The target was a putative bacterial transcriptional regulator of the MerR family.

Target sequence: MRLSSDEYMQISDLAKALHITTRTIRLYEQMGLVEPPKRTEGGIRVYENSDIKRFKFVLKLKALGLSLQEMKELAELYTREQLPEKIMPRLIELLDSHLNNIRKRTAQLQSLEKDIAEYKQKILDYYNLSS

Starting minibinder sequence: SEEEELRAINRAIHAILVFVADLHGEDKAEKFRKIYRRLKRRGASIEEMRRLLIHMFRFLTGEVEIDSFQ

Folding the sequences together gives this model.
């Protein structure tokens, strides 16, 4: 059996191309976010350019703030329904939820910043009076 | 309703075009956009539009090539 080296890459080449670790690649495979890799007769994982597309999409979803479990939910929904018009609204709903959470956290951090600044000033005022 | 389904399909197509342009380049997104505009001009059925949407999503997930759409 012969494999064209121009068609396939190994896990380290894929990791370099995607700017992630080989551990992340294996994790995503284990979680079912991507298909299990093809293997040589010696058991070595080999990857195709199509695998790059799948990983790029999954990595983009992660970068947009989806958890691994949320991405698994979308993958399972797609496998069962095969209806992207149902997947995309769910994805948008998840993104809206994360955006709302970020807005809440931003407001909380702004309030905390004000509180810290005010408390610090009270301490500085005390030092000035006690000198 | 069929009107709501077509609207959802159109919105999903536009969303996927954003991913395609970002991840695979504007040349790939424009190929899909040309197909989409052609289908809209000829009044393609909701089923034909759904087939385009499914093909585009499968392109994002690496399952199909762009030129294999029928």
């Amino acid at each position: 059996m012969r494999l064209s080296s121009d068609e396939y890459m190994q896990i380290s080449d894929l990791a370099k191309a995607l700017h992630i670790t080989t551990r992340t690649i294996r994790l995503y495979e284990q979680m079912g976010l991507v298909e299990p890799p093809k293997r040589t007769e010696g058991g070595i994982r080999v990857y195709e350019n199509s695998d790059i597309k799948r990983f790029k999409f999954v990595l983009k979803l992660k970068a947009l703030g989806l958890s691994l479990q949320e991405m698994k939910e979308l993958a399972e929904l797609y496998t069962r329904e095969q209806l992207p018009e149902k997947i995309m609204p769910r994805l948008i709903e998840l993104l809206d939820s994360h955006l709302n959470n970020i807005r809440k956290r931003t407001a909380q951090l702004q309030s905390l910043e004000k509180d810290i600044a005010e408390y610090k000033q009270k301490i500085l005022d005390y030092y000035n009076l006690s000198s | 309703s069929e009107e709501e389904e077509l609207r959802a399909i159109n919105r999903a197509i536009h969303a996927i075009l954003v991913f395609v342009a970002d991840l695979h380049g504007e040349d790939k997104a424009e190929k899909f956009r040309k197909i989409y505009r052609r289908l809209k001009r000829r009044g393609a059925s909701i089923e034909e539009m759904r087939r385009l949407l499914i093909h585009m999503f499968r392109f994002l997930t690496g399952e199909v090539e762009i030129d294999s759409f029928q």

All structures and binding changes were computed rather than measured, and reflect how favorable each variant's interface was predicted to be.

The first step introduced L23F+G62S. Binder Leu23, in helix 1, lay against target Phe57 and Lys60, while the binder's loop residue Gly62 only grazed target Ser50 and Lys53. Under these mutations, the predicted interface became much weaker. The variant could not be placed reliably on the target. A phenylalanine ring may have been too bulky at position 23, although this pair could not separate that effect from the loss of a flexible glycine.

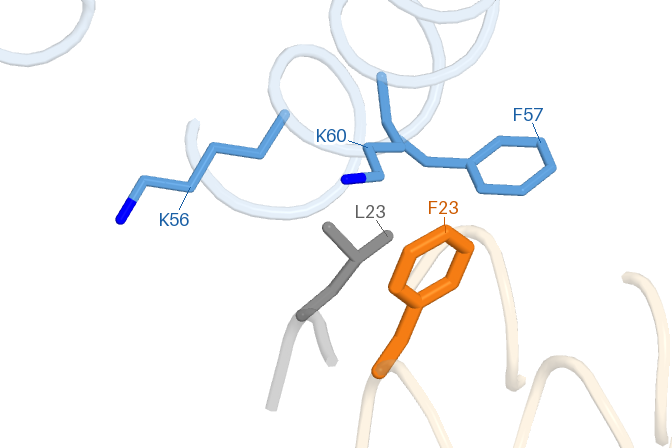
L23F is shown with target Lys56, Phe57 and Lys60, the old side chain in gray, the new one in orange and target residues in blue. Throughout, dashed lines are the polar contacts of just the one model drawn; the discussion ignores those that don't recur across predictions.

In D22L+L60Q, binder Asp22 of helix 1 had formed a salt bridge with target Lys60, and binder Leu60 of helix 3 had rested on target Phe57. Introduced into the binder, the pair gave a severely compromised predicted affinity. No dependable binding mode emerged. Loss of the charge pair and a polar amide beside an aromatic ring were both plausible causes.

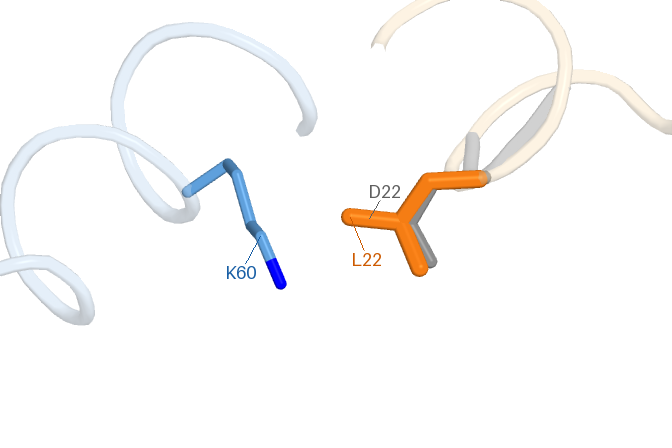
D22L is shown with target Lys60, the variant superimposed on the earlier design's pose.

The next step, I16R, replaced a helix 1 isoleucine that touched target Met88. Its computed effect on binding, judged against the reference (the best design so far, here the starting sequence), was a large reduction. The arrangement of the complex became uncertain, probably because a long, charged arginine was a poor partner for the nonpolar methionine.

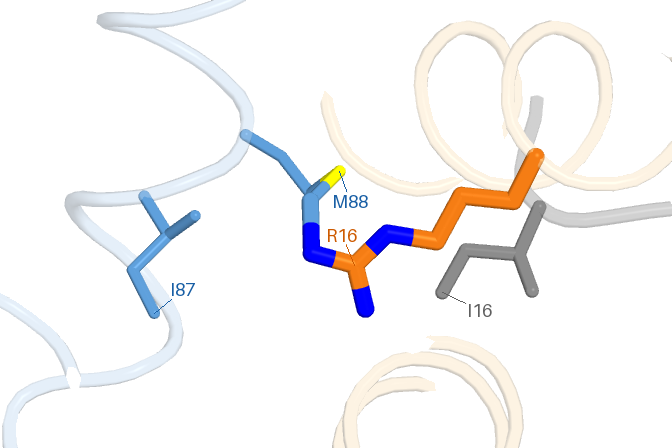
I16R is shown with target Ile87 and Met88.

R50M altered a helix 3 arginine that lay against target Glu85 and formed a salt bridge with it. As a variant of the reference, R50M was predicted to be a far weaker binder, and it had no well-defined position on the target. Methionine retains much of arginine's length but none of its charge, which suggested that the charge was what mattered.

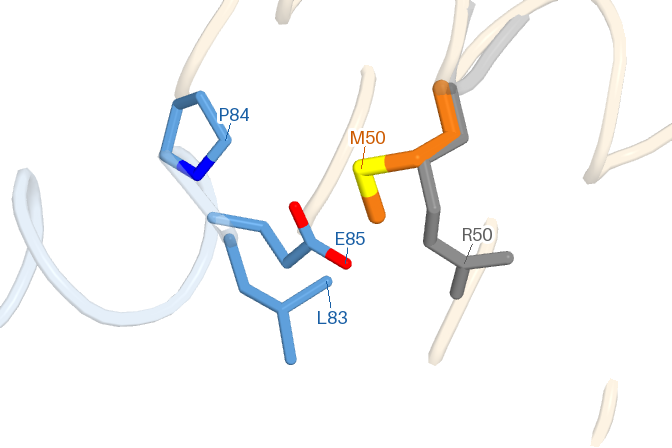
R50M is shown with target Leu83, Pro84 and Glu85, the variant superimposed on the earlier design's pose.

Next came A12K+I16M, at neighboring turns of helix 1, where both original residues contacted target Met88. The pair greatly hurt modelled binding and left no trustworthy contacts to inspect. Lysine may have crowded a space suited to alanine, or flexible methionine may have fitted less well than branched isoleucine.

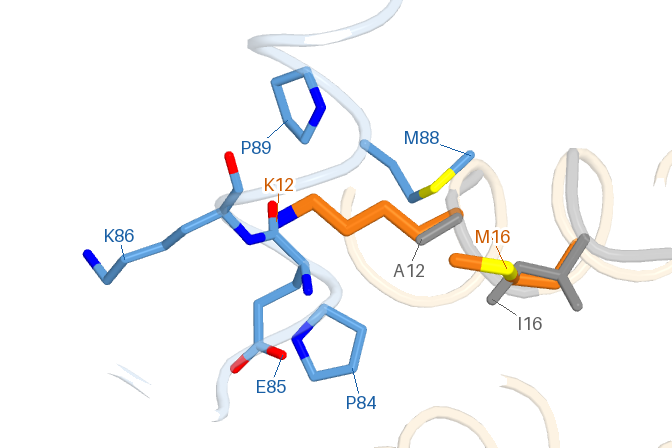
A12K+I16M is shown with target Pro84, Glu85 and Met88 among nearby residues, the variant superimposed on the earlier design's pose.

T61I+E63F changed binder Thr61, which met target Phe57 from helix 3, and binder Glu63, a loop residue close to the like charge of target Glu35. Under these mutations, the predicted interface became stronger, and the variant became the reference. Binder Ile61 reached target Tyr78 as well as Phe57, and binder Phe63 lay against target Glu35, Arg54 and Tyr78. Broader nonpolar contact around the target's aromatic rings may have helped, but neither mutation could be credited alone.

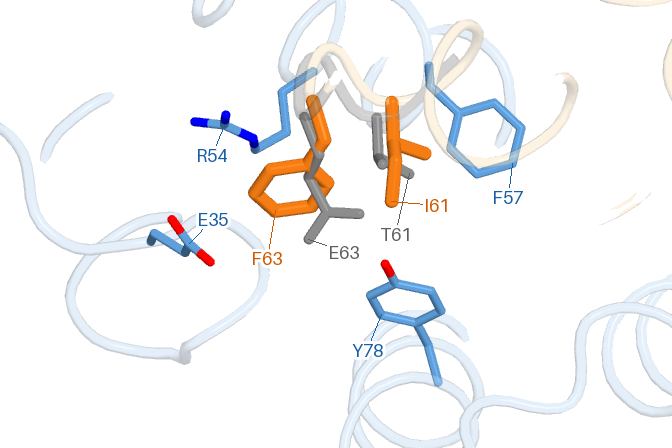
T61I+E63F is shown with target Glu35, Arg54, Phe57 and Tyr78.

F19I+E65Q was made on this background. Binder Phe19 of helix 1 had nestled among target Phe57, Lys60, Leu61, Leu64 and Leu91, and binder Glu65 in the loop had formed a salt bridge with target Lys53. The pair gave a roughly conserved predicted affinity and was not retained. Binder Ile19 touched target Phe57 and Met88, while binder Gln65 merely brushed target Arg54. Elsewhere, binder Ala8 reached target Glu85 and binder Leu23 gained packing and a backbone hydrogen bond with target Lys56, although binder Phe57 left target Pro84. The new contacts may have offset those lost.

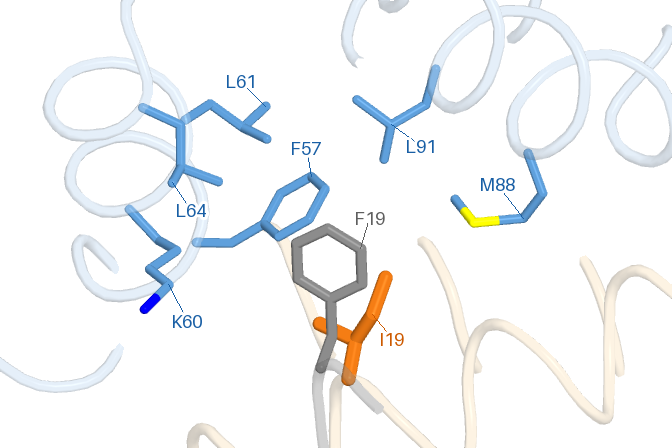
F19I is shown with target Phe57, Lys60, Leu61, Leu64, Met88 and Leu91.

R58L replaced a helix 3 arginine that was hydrogen bonded to target Tyr78. Judged against the reference, its effect on predicted binding was a reduction. The leucine still touched the tyrosine, so nonpolar contact apparently did not make up for the hydrogen bond or the charge.

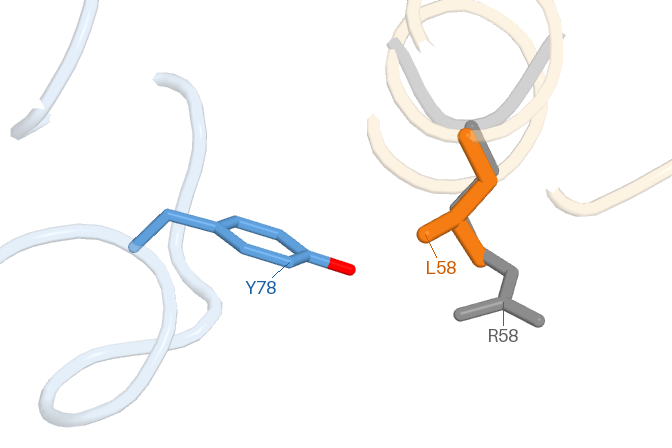
R58L is shown with target Tyr78.

E5G+R50E combined a mutation at binder Glu5 in helix 1, which had no persistent target contact, with a charge reversal at binder Arg50, the partner of target Glu85. This variant of the reference was computed to be a much weaker binder, with no reliable docking arrangement. Glycine may have loosened the helix, but the earlier R50M result suggested that losing the salt bridge was enough, with repulsion between the glutamates a possible further cost.

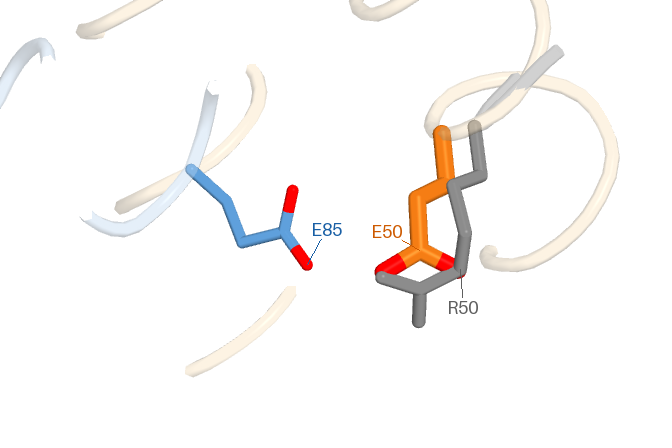
R50E is shown with target Glu85.

The following step concerned I61E, at the helix 3 isoleucine that contacted target Phe57 and Tyr78. It hurt predicted binding. Binder Glu61 nevertheless kept both contacts and added a hydrogen bond to target Tyr78 and a backbone hydrogen bond with target Arg54. Binder Leu23, Arg50 and Ile54 also gained contacts, while binder Phe57 lost target Pro84. The contacts alone did not explain the decline, which may have reflected the cost of shielding a carboxylate from water beside aromatic rings.

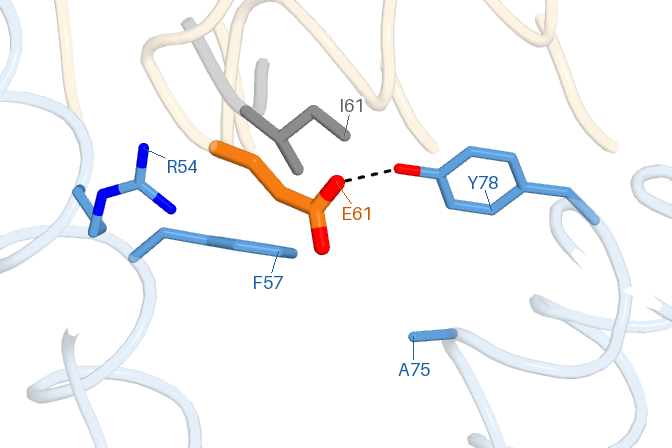
I61E is shown with target Arg54, Phe57, Ala75 and Tyr78.

D22Y+E65D involved the salt bridges from binder Asp22 to target Lys60 and from binder Glu65 to target Lys53. Under this pair, the modelled interface became far weaker, and its geometry was unresolved. Since the Glu65 bridge had been lost without net cost in F19I+E65Q, suspicion fell mainly on the bulky, uncharged tyrosine at position 22.

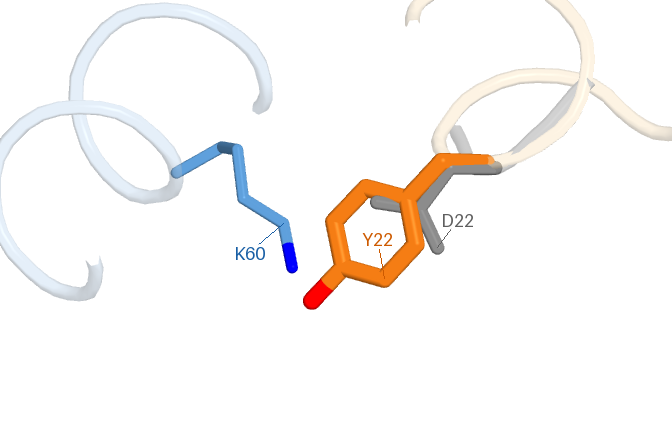
D22Y is shown with target Lys60, the variant superimposed on the earlier design's pose.

L23F+F59E changed binder Leu23, beside target Phe57 and Lys60, together with binder Phe59, which leaned on target Lys53 from helix 3. Introduced into the binder, these mutations left the expected affinity badly compromised. No credible complex was obtained. Glutamate could in principle pair with the lysine, but any such benefit was apparently outweighed by added bulk at position 23, loss of the ring at position 59, or both.

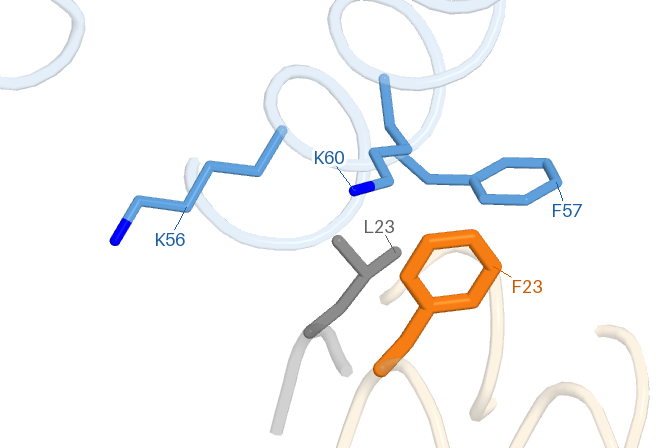
L23F is shown with target Lys56, Phe57 and Lys60.

F57V shortened the binder's own Phe57, which projected from helix 3 among target Phe57, Tyr78, Pro84, Ile87 and Met88. Relative to the reference, the effect on computed binding was a steep reduction. The binder no longer took up a definite position, presumably because valine was too short to span the hydrophobic patch that the ring had covered.

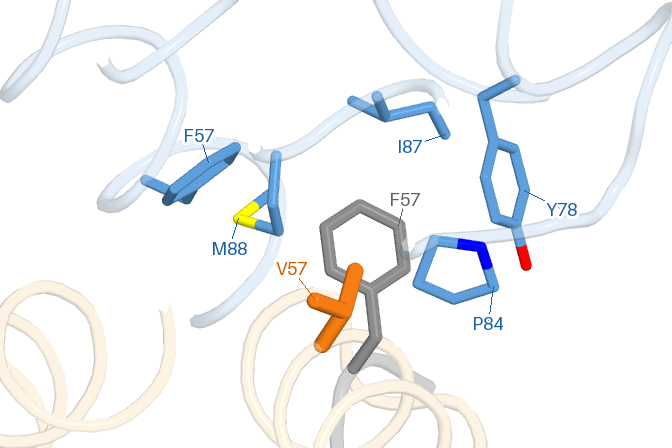
Binder mutation F57V is shown with target Phe57, Tyr78, Pro84, Ile87 and Met88.

L23A reduced the helix 1 leucine contacting target Phe57 and Lys60 to a methyl side chain. As a variant of the reference, it was a far weaker binder in the prediction, and its placement was uncertain. Alanine probably could not cover the target's aromatic ring and the aliphatic stem of its lysine.

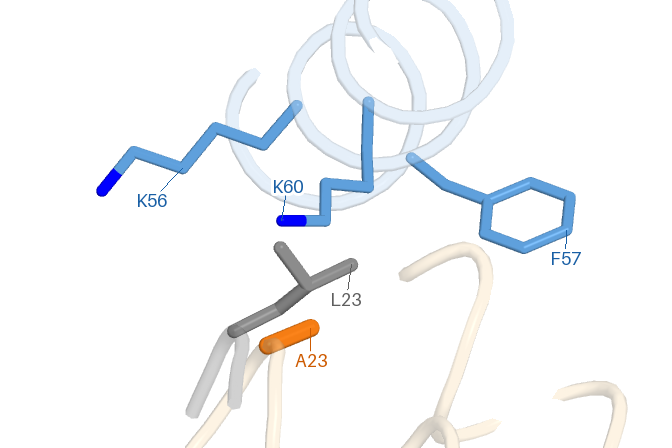
L23A is shown with target Lys56, Phe57 and Lys60.

Then came F63P+E65N in the loop, where binder Phe63 had contacted target Glu35, Arg54 and Tyr78, and binder Glu65 had paired with target Lys53. The mutations hardly changed predicted binding, and the reference stood. Neither new residue held a lasting contact, but binder Phe59, Gly62 and Val64 gained backbone hydrogen bonds with target Lys53. Either these compensated, or the two loop side chains had contributed little.

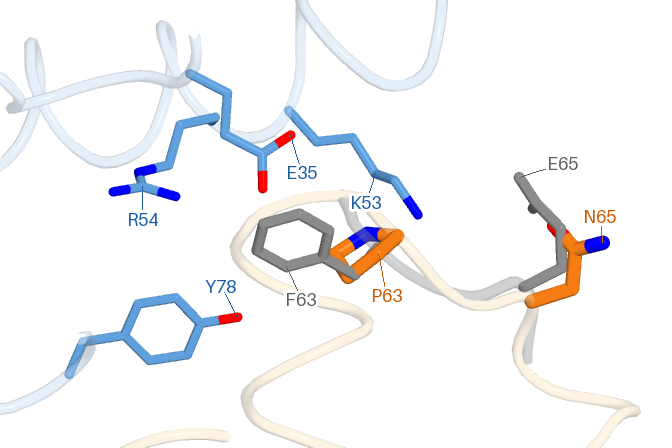
F63P+E65N is shown with target Glu35, Lys53, Arg54 and Tyr78.

L53S placed a small polar residue in helix 3, where binder Leu53 had touched target Pro84 and Glu85. Under L53S, the predicted interface became much stronger, and the mutation joined T61I+E63F in the reference. Binder Ser53 touched only target Pro84, but binder Ala12 and Ile16 now reached that proline too, and binder Arg50 met target Leu83. The leucine may have acted as a wedge, whose removal let both helices settle closer around the proline.

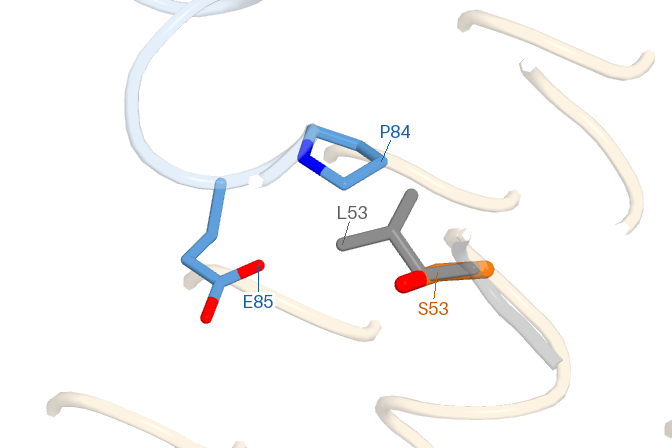
L53S is shown with target Pro84 and Glu85.

L23F was then made alone, with binder Leu23 still resting on target Phe57 and Lys60. Introduced into the new reference, it gave a sharply compromised predicted affinity. The phenylalanine kept both partners, but binder Phe19 lost target Lys60 and Leu61, and binder Phe59 lost target Lys53. The larger ring seemed to lift its neighbors off the target, consistent with both earlier pairs containing L23F. Taken with L23A, this pointed to a site sized for leucine.

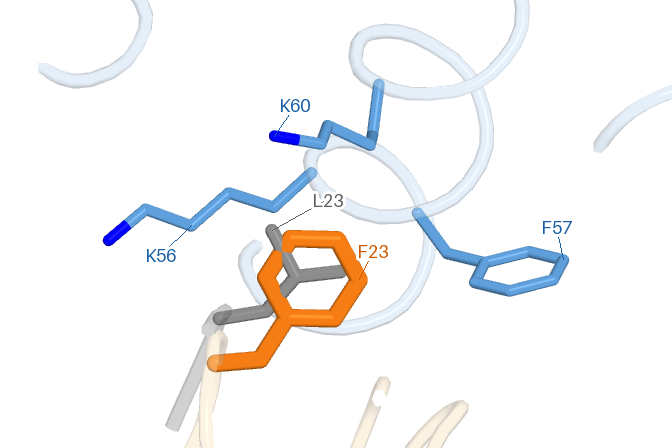
L23F is shown with target Lys56, Phe57 and Lys60.

F59Y+F63E added a hydroxyl to binder Phe59, which lay on target Lys53, and restored glutamate in place of binder Phe63, which touched target Glu35, Arg54 and Tyr78. Judged against the reference, the effect on predicted binding was an improvement, and both mutations were kept. Binder Tyr59 remained on target Lys53. Binder Glu63 contacted and hydrogen bonded to target Tyr78, despite again lying near target Glu35, and binder Glu65 lost its salt bridge to target Lys53. The new hydrogen bond may have contributed, but the shares of the two mutations were not separable.

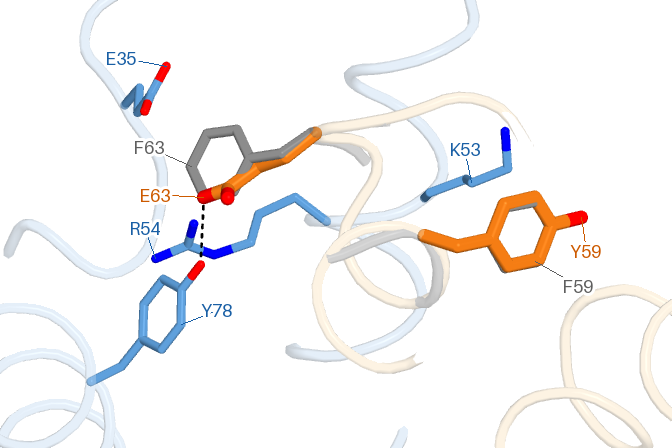
F59Y+F63E is shown with target Glu35, Lys53, Arg54 and Tyr78.

This variant was the best overall. With position 63 back to glutamate, it differed from the start by L53S+F59Y+T61I. Its interface was modelled with confidence, and it was predicted to bind far better than the starting design.

Final sequence: SEEEELRAINRAIHAILVFVADLHGEDKAEKFRKIYRRLKRRGASIEEMRRLSIHMFRYLIGEVEIDSFQ

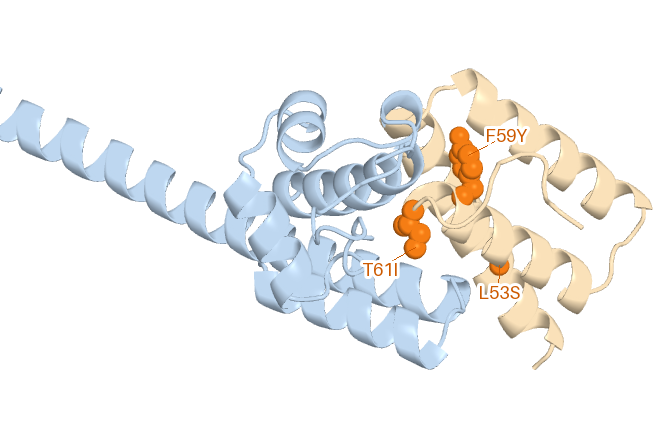
The whole final complex is shown with the target in pale blue, the binder in pale orange and the side chains that differ from the start as orange spheres.

Overall, the predictions favored a binder that covered the target's hydrophobic surface around Phe57, Tyr78, Pro84 and Met88 with side chains of closely matched size. On binder helix 3, this meant a large aromatic residue at position 57, isoleucine rather than glutamate at 61, and a small residue such as serine at 53, apparently to leave room for target Pro84. On binder helix 1, it meant leucine at 23 and a nonpolar residue such as isoleucine at 16, with weaker evidence for keeping alanine at 12. Around this core, the predictions favored binder Arg50 opposite target Glu85, binder Arg58 over leucine beside target Tyr78 and, on the evidence of paired mutations only, binder Asp22 opposite target Lys60 and an aromatic residue at binder position 59 against target Lys53. Binder position 19 and loop positions 63 and 65 appeared more tolerant in the combinations tried. The changes to avoid were adding charge at binder positions 16 or 61, removing it at 50, shrinking the ring at 57, and making residue 23 either bulkier or much smaller.